The surface this binder covers is a stretch of beta strands, bordered by loops and short helical segments, where hydrophobic side chains lie among lysines and arginines. It belongs to a DUF3052 domain-containing protein from Cytophagales. Every structure and outcome here is computed, and none has been tested in the lab.

Target sequence: MKSVVDKLQIKPGAVVGLLGLPADLQPVLAELWERATVEAALAPAVPVTTVLAFATRQQEIADVAAQLGHAPGDVAVWVAYPKGSSKKYRCEFNRDTGWAALGAAGFEPVSQVAIDEDWSALRFRRVEYIKKMTRKGAISAGGQARIAPE

The starting design, a helical minibinder of 87 residues: GFFRRVRRFLRRVIRRVKRFLRRRRPRSKKSKELKKIILNYKEEENFDKMIDFLDDNGVSSEEISENADSDELYDKVVDVLKKALLQ

Predicted starting complex, target first:
């Protein structure tokens, strides 16, 4: 079985911006600190290769999106959020809705993994790094242009 | 959006695997649970579980979304589920 850190594709030597980790999930991600350099904030001077953000409220999605200018290039952006089936956590959005701020920042969803029984993580990538887009709906202007009929 | 193609793909796969299950006896607690999910598949309740299962078995939602029309991927996913149901 893959560990959570492996599912998130975090390789040795990665620099991870870790935003909003709930205290009760620290054991689930214990391997993260052994494998990667972990930064508590996104700053221009410290280039991250991965952002891992935990969110339950729409404002938290907007806050993450506003910081992504500090993580340029082909950064992997994972947003972890409570599953609709979770009995422990409420979430203002779901895997299908609530991602507009990331779309406005030029990102598109590209995969999802489970963290545990209560949390999923959705991976976003800047649209210019997505090689193949066969989907029929996009949340970014660049993605909408790529899938539009000629 | 992104998950619409994944949902459609899974509905196709689930329908196919239901036919496979007609005469099978589950051997383990895990295969009994998977059989129950497949036979009584309700997308609102079971979609996340199927995504997690397939990801754990090497088939990501990205792969499904971008290759939803692939016969090779369809056959691969059906085989993954058949093997899991025989354990």

At the outset, binder helix 1 lays F2 against target P109, V110, S111 and R135, and F3 against target R95, Q112 and L122. Helix 3 offers acidic side chains to target K7, K83 and R95, while helix 4 runs past target V110 to Q112 and reaches T134 and R135. Each trial alters the parent sequence, meaning the best design so far, and is compared with it. Changes always refer to binder residues.

What happens with F3L in helix 1 and S61Q in helix 4?

Prediction: The pair scores below the parent sequence. F3 rests against target R95, Q112 and L122, and S61 hydrogen-bonds to the backbone of target Q112. Leucine gives up the flat ring and glutamine may overshoot a short hydrogen bond, but the variant cannot be placed reliably, and either change could be responsible.

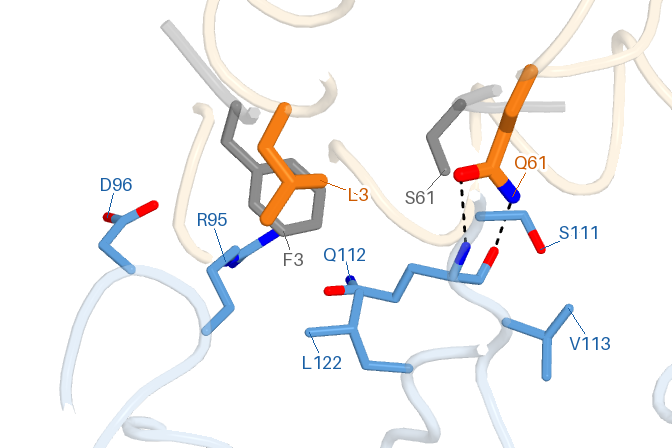
F3L and S61Q near target R95, Q112 and L122, with old side chains in gray, new ones in orange and target residues in blue. The close-ups each come from a single predicted structure, whose polar contacts are dashed; some don't hold up in repeat predictions, and the text doesn't count them.

How does E66N, in helix 4, fare?

Prediction: Predicted affinity rises, and E66N enters the parent sequence. E66 hydrogen-bonds to target T134 and forms a salt bridge with R135, whereas N66 has no lasting partner. The binder shifts: F2 gains target Q112 and L122, E62 pairs with target R123, and F3 loses Q112. Releasing one attachment may let the rest settle better.

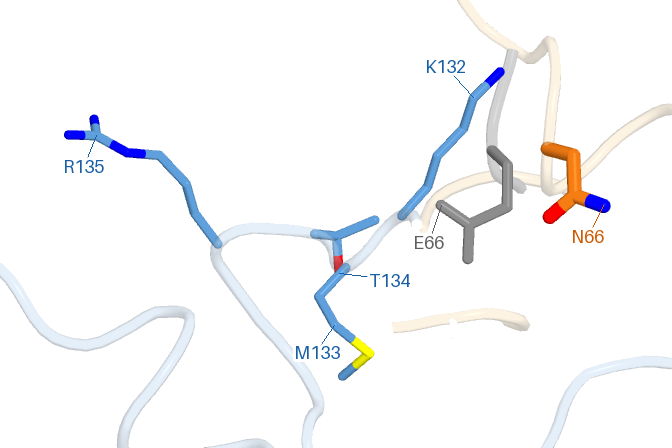
E66N beside target M133, T134 and R135.

What do F2M, D48E, D52N and E62L do together?

Prediction: They are strongly disfavored by the calculation. In the parent, F2 covers target P109 to Q112 and L122, D48 engages target R95 and Q112, D52 bonds to the backbone of target A114, and E62 pairs with target R123. Losing a ring and acidic groups could each matter, but no dependable arrangement emerges to tell them apart.

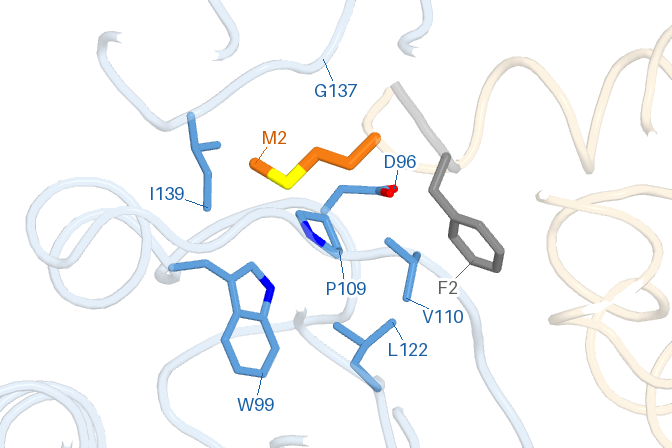
F2M with target P109, V110 and L122.

What about F3Y, R4W and R7E in helix 1, with I51A in helix 3?

Prediction: Predicted affinity falls sharply, and the binder's position becomes uncertain. R7 sits near the like charge of target R95 but also forms a salt bridge with D96, so glutamate would swap one repulsion for another. F3's contact with target R95 and L122 is altered too. R4 has no regular partner, and I51 only grazes target Q112.

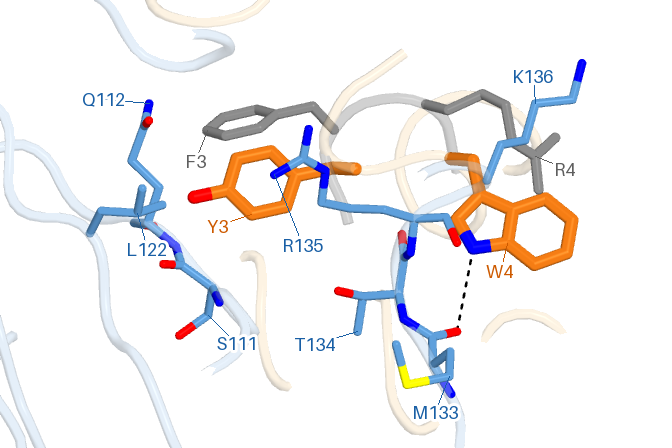
F3Y and R4W among target Q112, L122 and M133 to K136.

Where do G1Y, at the binder's tip, and D55E, in helix 3, lead?

Prediction: This variant scores below the parent sequence. G1 makes no persistent contact, while D55 forms a salt bridge with target K2. Glutamate keeps the charge and lengthens its reach, but without a trustworthy model of the complex its effect cannot be separated from the tyrosine's.

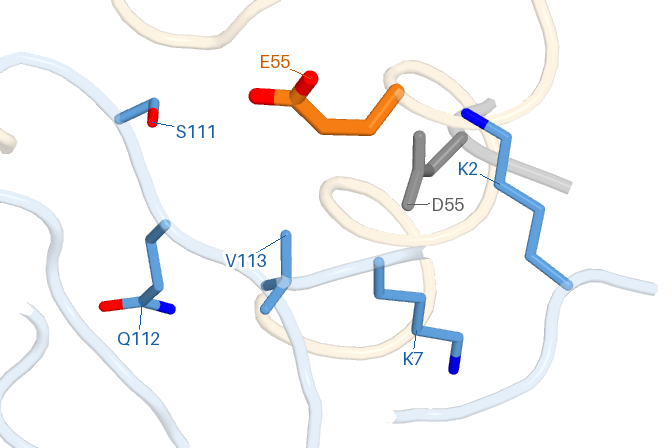
D55E near target K2, K7 and V113.

How does the design respond to F3H and D56E?

Prediction: The calculation heavily disfavors them, finding no well-defined complex. Histidine puts a smaller, more polar ring where F3 meets target R95 and L122, probably a poor match for the leucine. D56 only brushes target M1 and K7, though its replacement may also contribute.

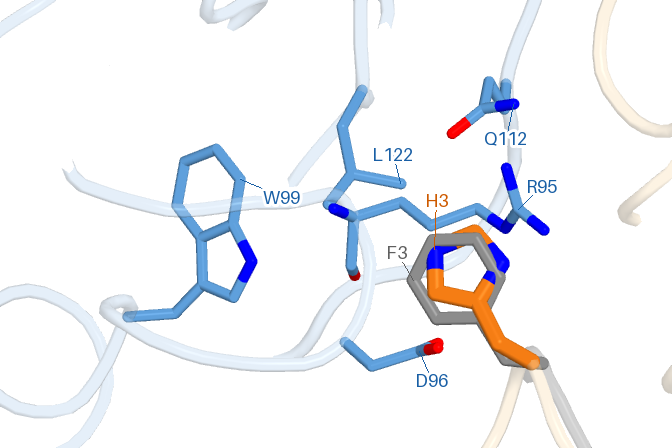
F3H with target R95, Q112 and L122.

What comes of pairing G1Y with E62M in helix 4?

Prediction: The pair scores far below the parent sequence. Neutral methionine cannot keep E62's salt bridge to target R123, and tyrosine adds bulk where G1 has no fixed partner. The lost charge is a plausible cause, although the variant's placement is too uncertain to confirm it.

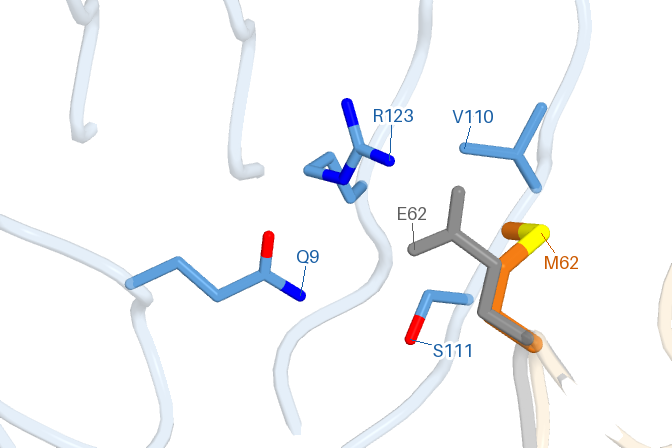
E62M near target S111 and R123, overlaid on the parent's pose.

What follows from F3L and R4K in helix 1, plus I51G and D56W in helix 3?

Prediction: Predicted affinity drops steeply, with no reliable fit. F3's ring again leaves target R95 and L122. R4 has no stable contact, and I51 and D56 lie at the fringes of target Q112 and of M1 and K7, respectively. Glycine could loosen the helix and tryptophan could crowd the edge.

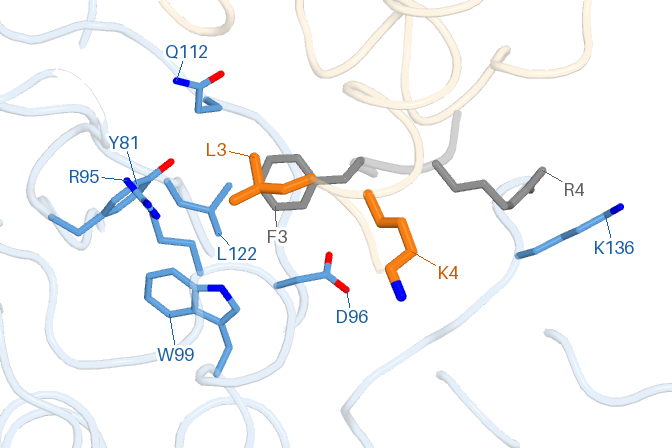
F3L and R4K with target R95, L122 and K136.

What does D55E do alone?

Prediction: It is disfavored by the calculation. The salt bridge to target K2 disappears, and E55 merely skims target Q112 and V113. Elsewhere, F2 trades target Q112 and L122 for R135, and E62 loses target R123, although F3 regains Q112 and S65 bonds to target T134. In this background, one extra methylene appears to undo much of the rearrangement that came with E66N.

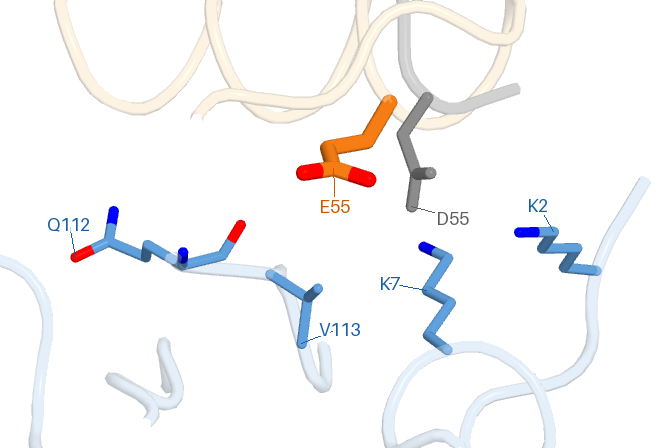
D55E with target K2, Q112 and V113.

How do D56M in helix 3 and N66Q in helix 4 compare with the parent?

Prediction: They score well below it, and the complex is poorly defined. D56 makes only glancing contact with target M1 and K7, and N66 has no consistent partner, so the contacts do not explain a loss this large.

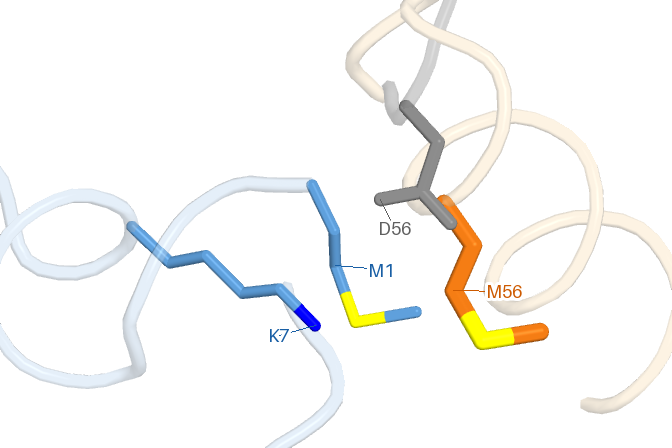
D56M next to target M1 and K7.

What is the effect of G1S, V6L, K35F and I51E?

Prediction: Predicted affinity falls a long way. G1, V6 in helix 1 and K35 in helix 2 have no sustained target contact, and I51 is just within reach of target Q112. The variant finds no convincing position. The binder's own packing may suffer, but the contacts leave the cause open.

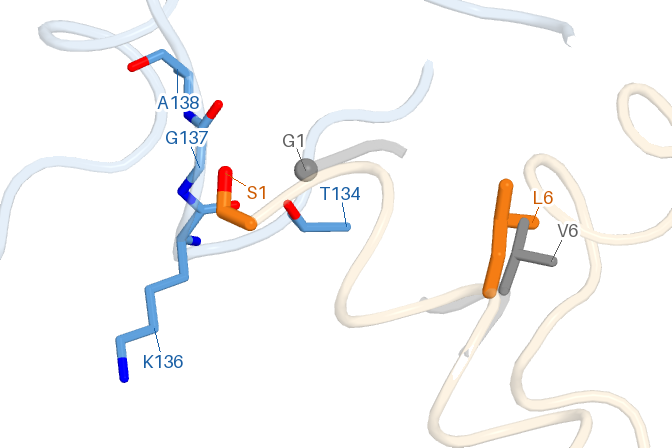
G1S and V6L near target T134 and K136, overlaid on the parent's pose.

What happens when F9V in helix 1 accompanies E45K, D55E and D56N in helix 3?

Prediction: The set is favored by the calculation, and all four changes are carried forward. This time E55 keeps the salt bridge to target K2 and leans against V113. N56 lightly contacts target K7, while V9 and K45, like their predecessors, hold no target partner. F3 recovers target Q112, and D48 reaches target K83. Since D55E is disfavored alone, its value seems to depend on its companions, and no single change earns the credit.

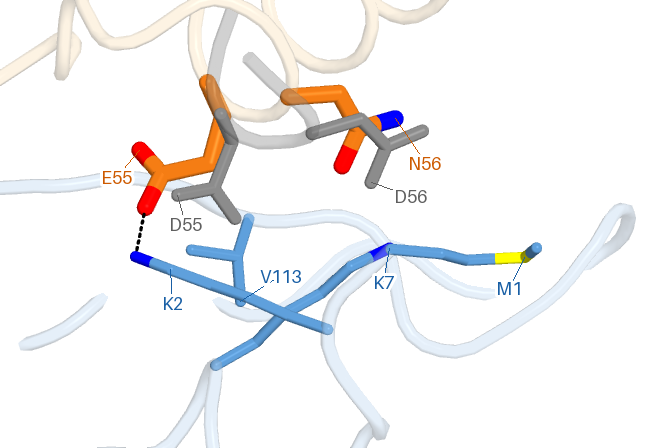
D55E and D56N with target M1, K2, K7 and V113.

How do F3N, E55D, N56Y and D69E work out?

Prediction: They score far below the new parent sequence, with no clear placement. Asparagine removes the ring lying against target R95, Q112 and L122, and aspartate shortens the side chain spanning target K2 and V113. Tyrosine adds bulk near target K7, while loop residue D69 has no contact to lose. Their individual effects remain unresolved.

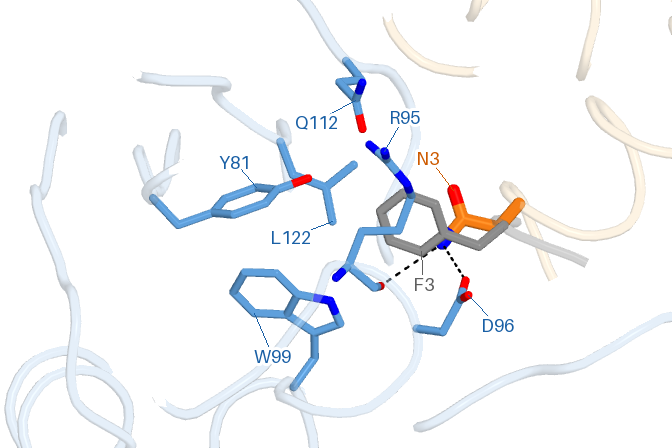
F3N with target R95, Q112 and L122.

What of I14V in helix 1 and G58D in the loop after helix 3?

Prediction: Predicted affinity rises, and both join the parent sequence. Neither position holds a target contact before or after. The binder nevertheless shifts, and N56 gains a hydrogen bond to the backbone of target K2. The benefit is probably indirect, perhaps through helix packing or loop shape, and could come from either change.

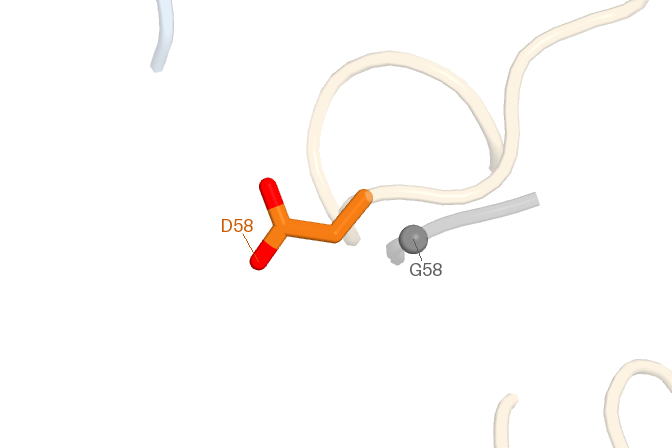
G58D, with no target residue close enough to be drawn.

What results from F3K and R5I in helix 1, with E62N and N67I in helix 4?

Prediction: The calculation strongly disfavors this set and cannot settle on a complex. Lysine brings a positive charge to F3's place beside target R95. Isoleucine cannot reproduce R5's hydrogen bond to target Q144, and asparagine cannot form E62's salt bridge with target R123. Any of these could hurt; N67 has no steady partner.

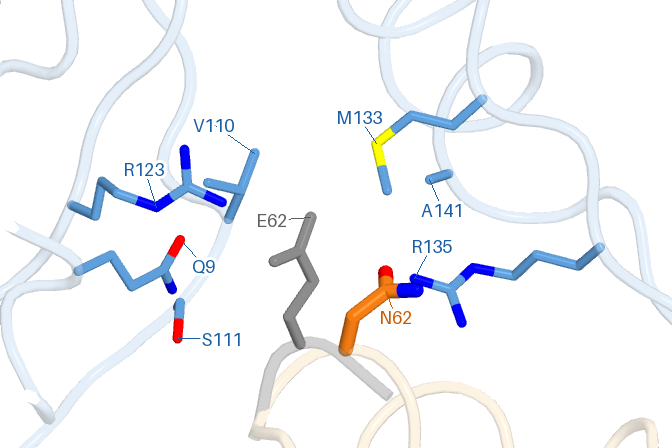
E62N near target S111 and R123, overlaid on the parent's pose.

How does the binder take F2I, K18Y, N56D and S61Q?

Prediction: Predicted affinity is much lower, and the placement is doubtful. Branched isoleucine replaces the ring covering target P109 to Q112 and L122. The changes also disturb N56, bonded to target K2's backbone, and S61, bonded to target S111 and Q112, so no single cause stands out. K18 makes no regular contact.

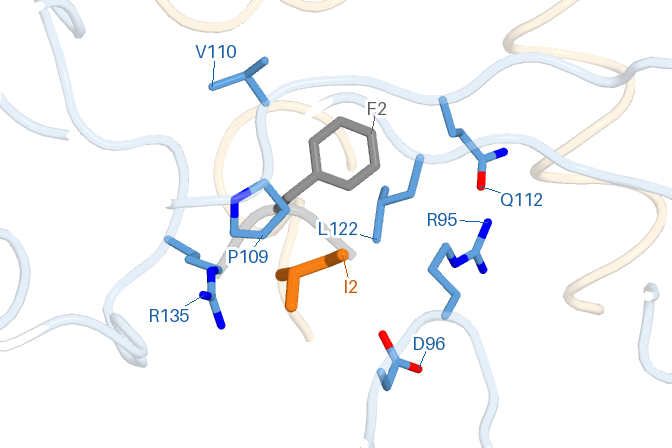
F2I with target P109, V110, Q112 and L122.

What does E62D do by itself?

Prediction: It scores far below the parent sequence. E62 lies against target S111 and forms a salt bridge with R123. Aspartate has the same charge on a shorter side chain, yet the complex is no longer reliably modelled. The position appears to need glutamate's reach as well as its charge.

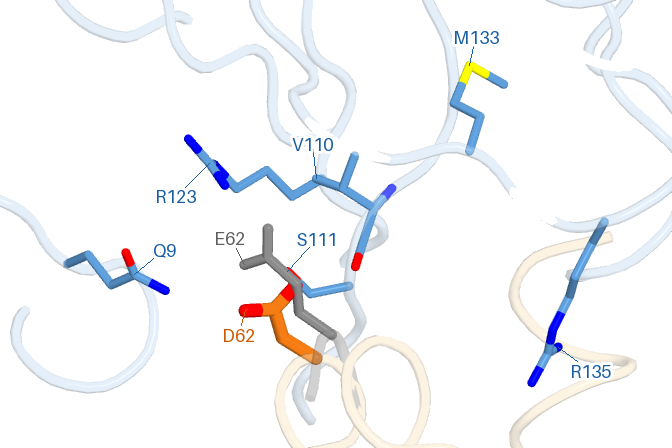
E62D with target S111 and R123.

And F3Y by itself?

Prediction: Predicted affinity falls substantially. Y3 keeps F3's contacts with target R95, Q112 and L122 and even adds a hydrogen bond to Q112, but the binder moves. Accommodating the hydroxyl may cost more than the bond returns, so an added contact is no guarantee of a better design.

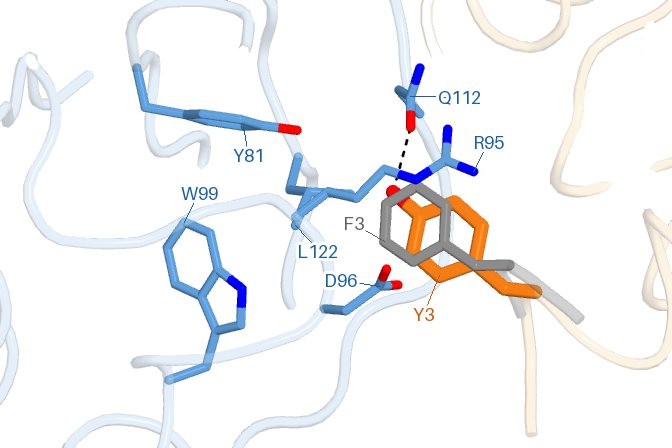
F3Y among target R95, Q112 and L122.

What do F2L in helix 1 and E63A in helix 4 bring?

Prediction: The pair is strongly disfavored by the calculation. L2 retains target P109, V110 and S111 but loses Q112 and L122. The binder shifts, bringing R4 to target K136 and R5 to T134. Neither E63 nor A63 holds a target contact, which points toward the missing ring, though the changes are not tested apart.

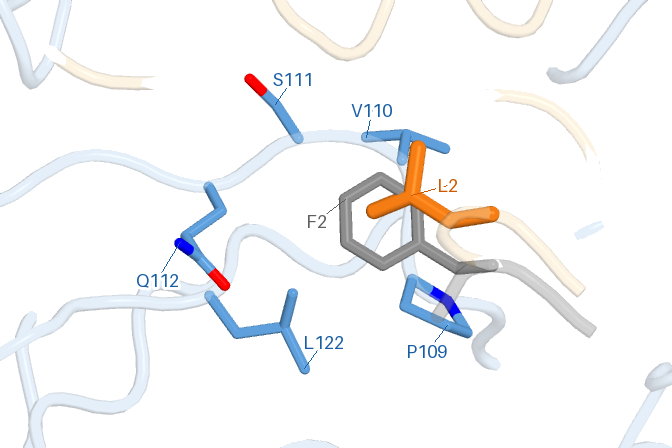
F2L with target P109 to Q112 and L122.

The best design overall carries F9V, I14V, E45K, D55E, D56N, G58D and E66N. It scores far above the starting design, and its interface is predicted with confidence.

Final sequence: GFFRRVRRVLRRVVRRVKRFLRRRRPRSKKSKELKKIILNYKEEKNFDKMIDFLENNDVSSEEISNNADSDELYDKVVDVLKKALLQ

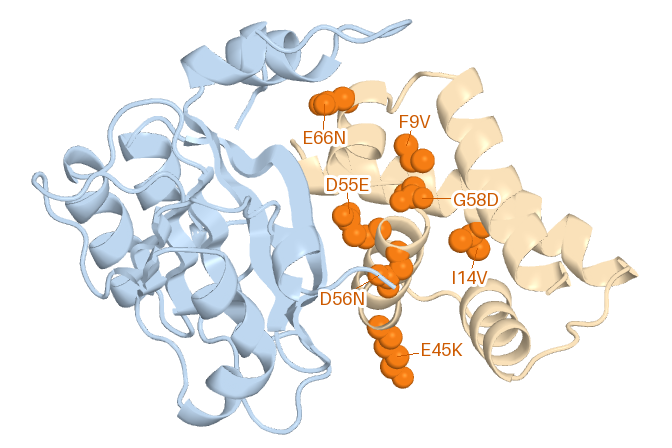
The final complex, with the target in pale blue, the binder in pale orange and side chains that differ from the start as orange spheres.

For this target, the predictions favor neighboring phenylalanines at binder positions 2 and 3, the first covering target P109 to Q112 and L122, the second meeting R95, Q112 and L122. Every variant replacing either is disfavored, although only F3Y is tested alone. They also favor glutamate at position 62, long enough to reach target R123, beside a small serine at 61 that bonds to target S111 and Q112.

Around this center, the favored design matches basic target residues with acids: D48 with R95, D52 with K7 and E55 with K2, the last favored only alongside other changes. Binder N56 bonds to the target backbone, F47 rests on target R95, and R5 and R7 reach target Q144 and D96. At position 66, the calculation prefers an unattached asparagine to a glutamate tied to target T134 and R135. It argues against shrinking the phenylalanines or making them polar, against shortening or neutralizing E62, and against assuming that a conservative swap or an extra hydrogen bond is harmless.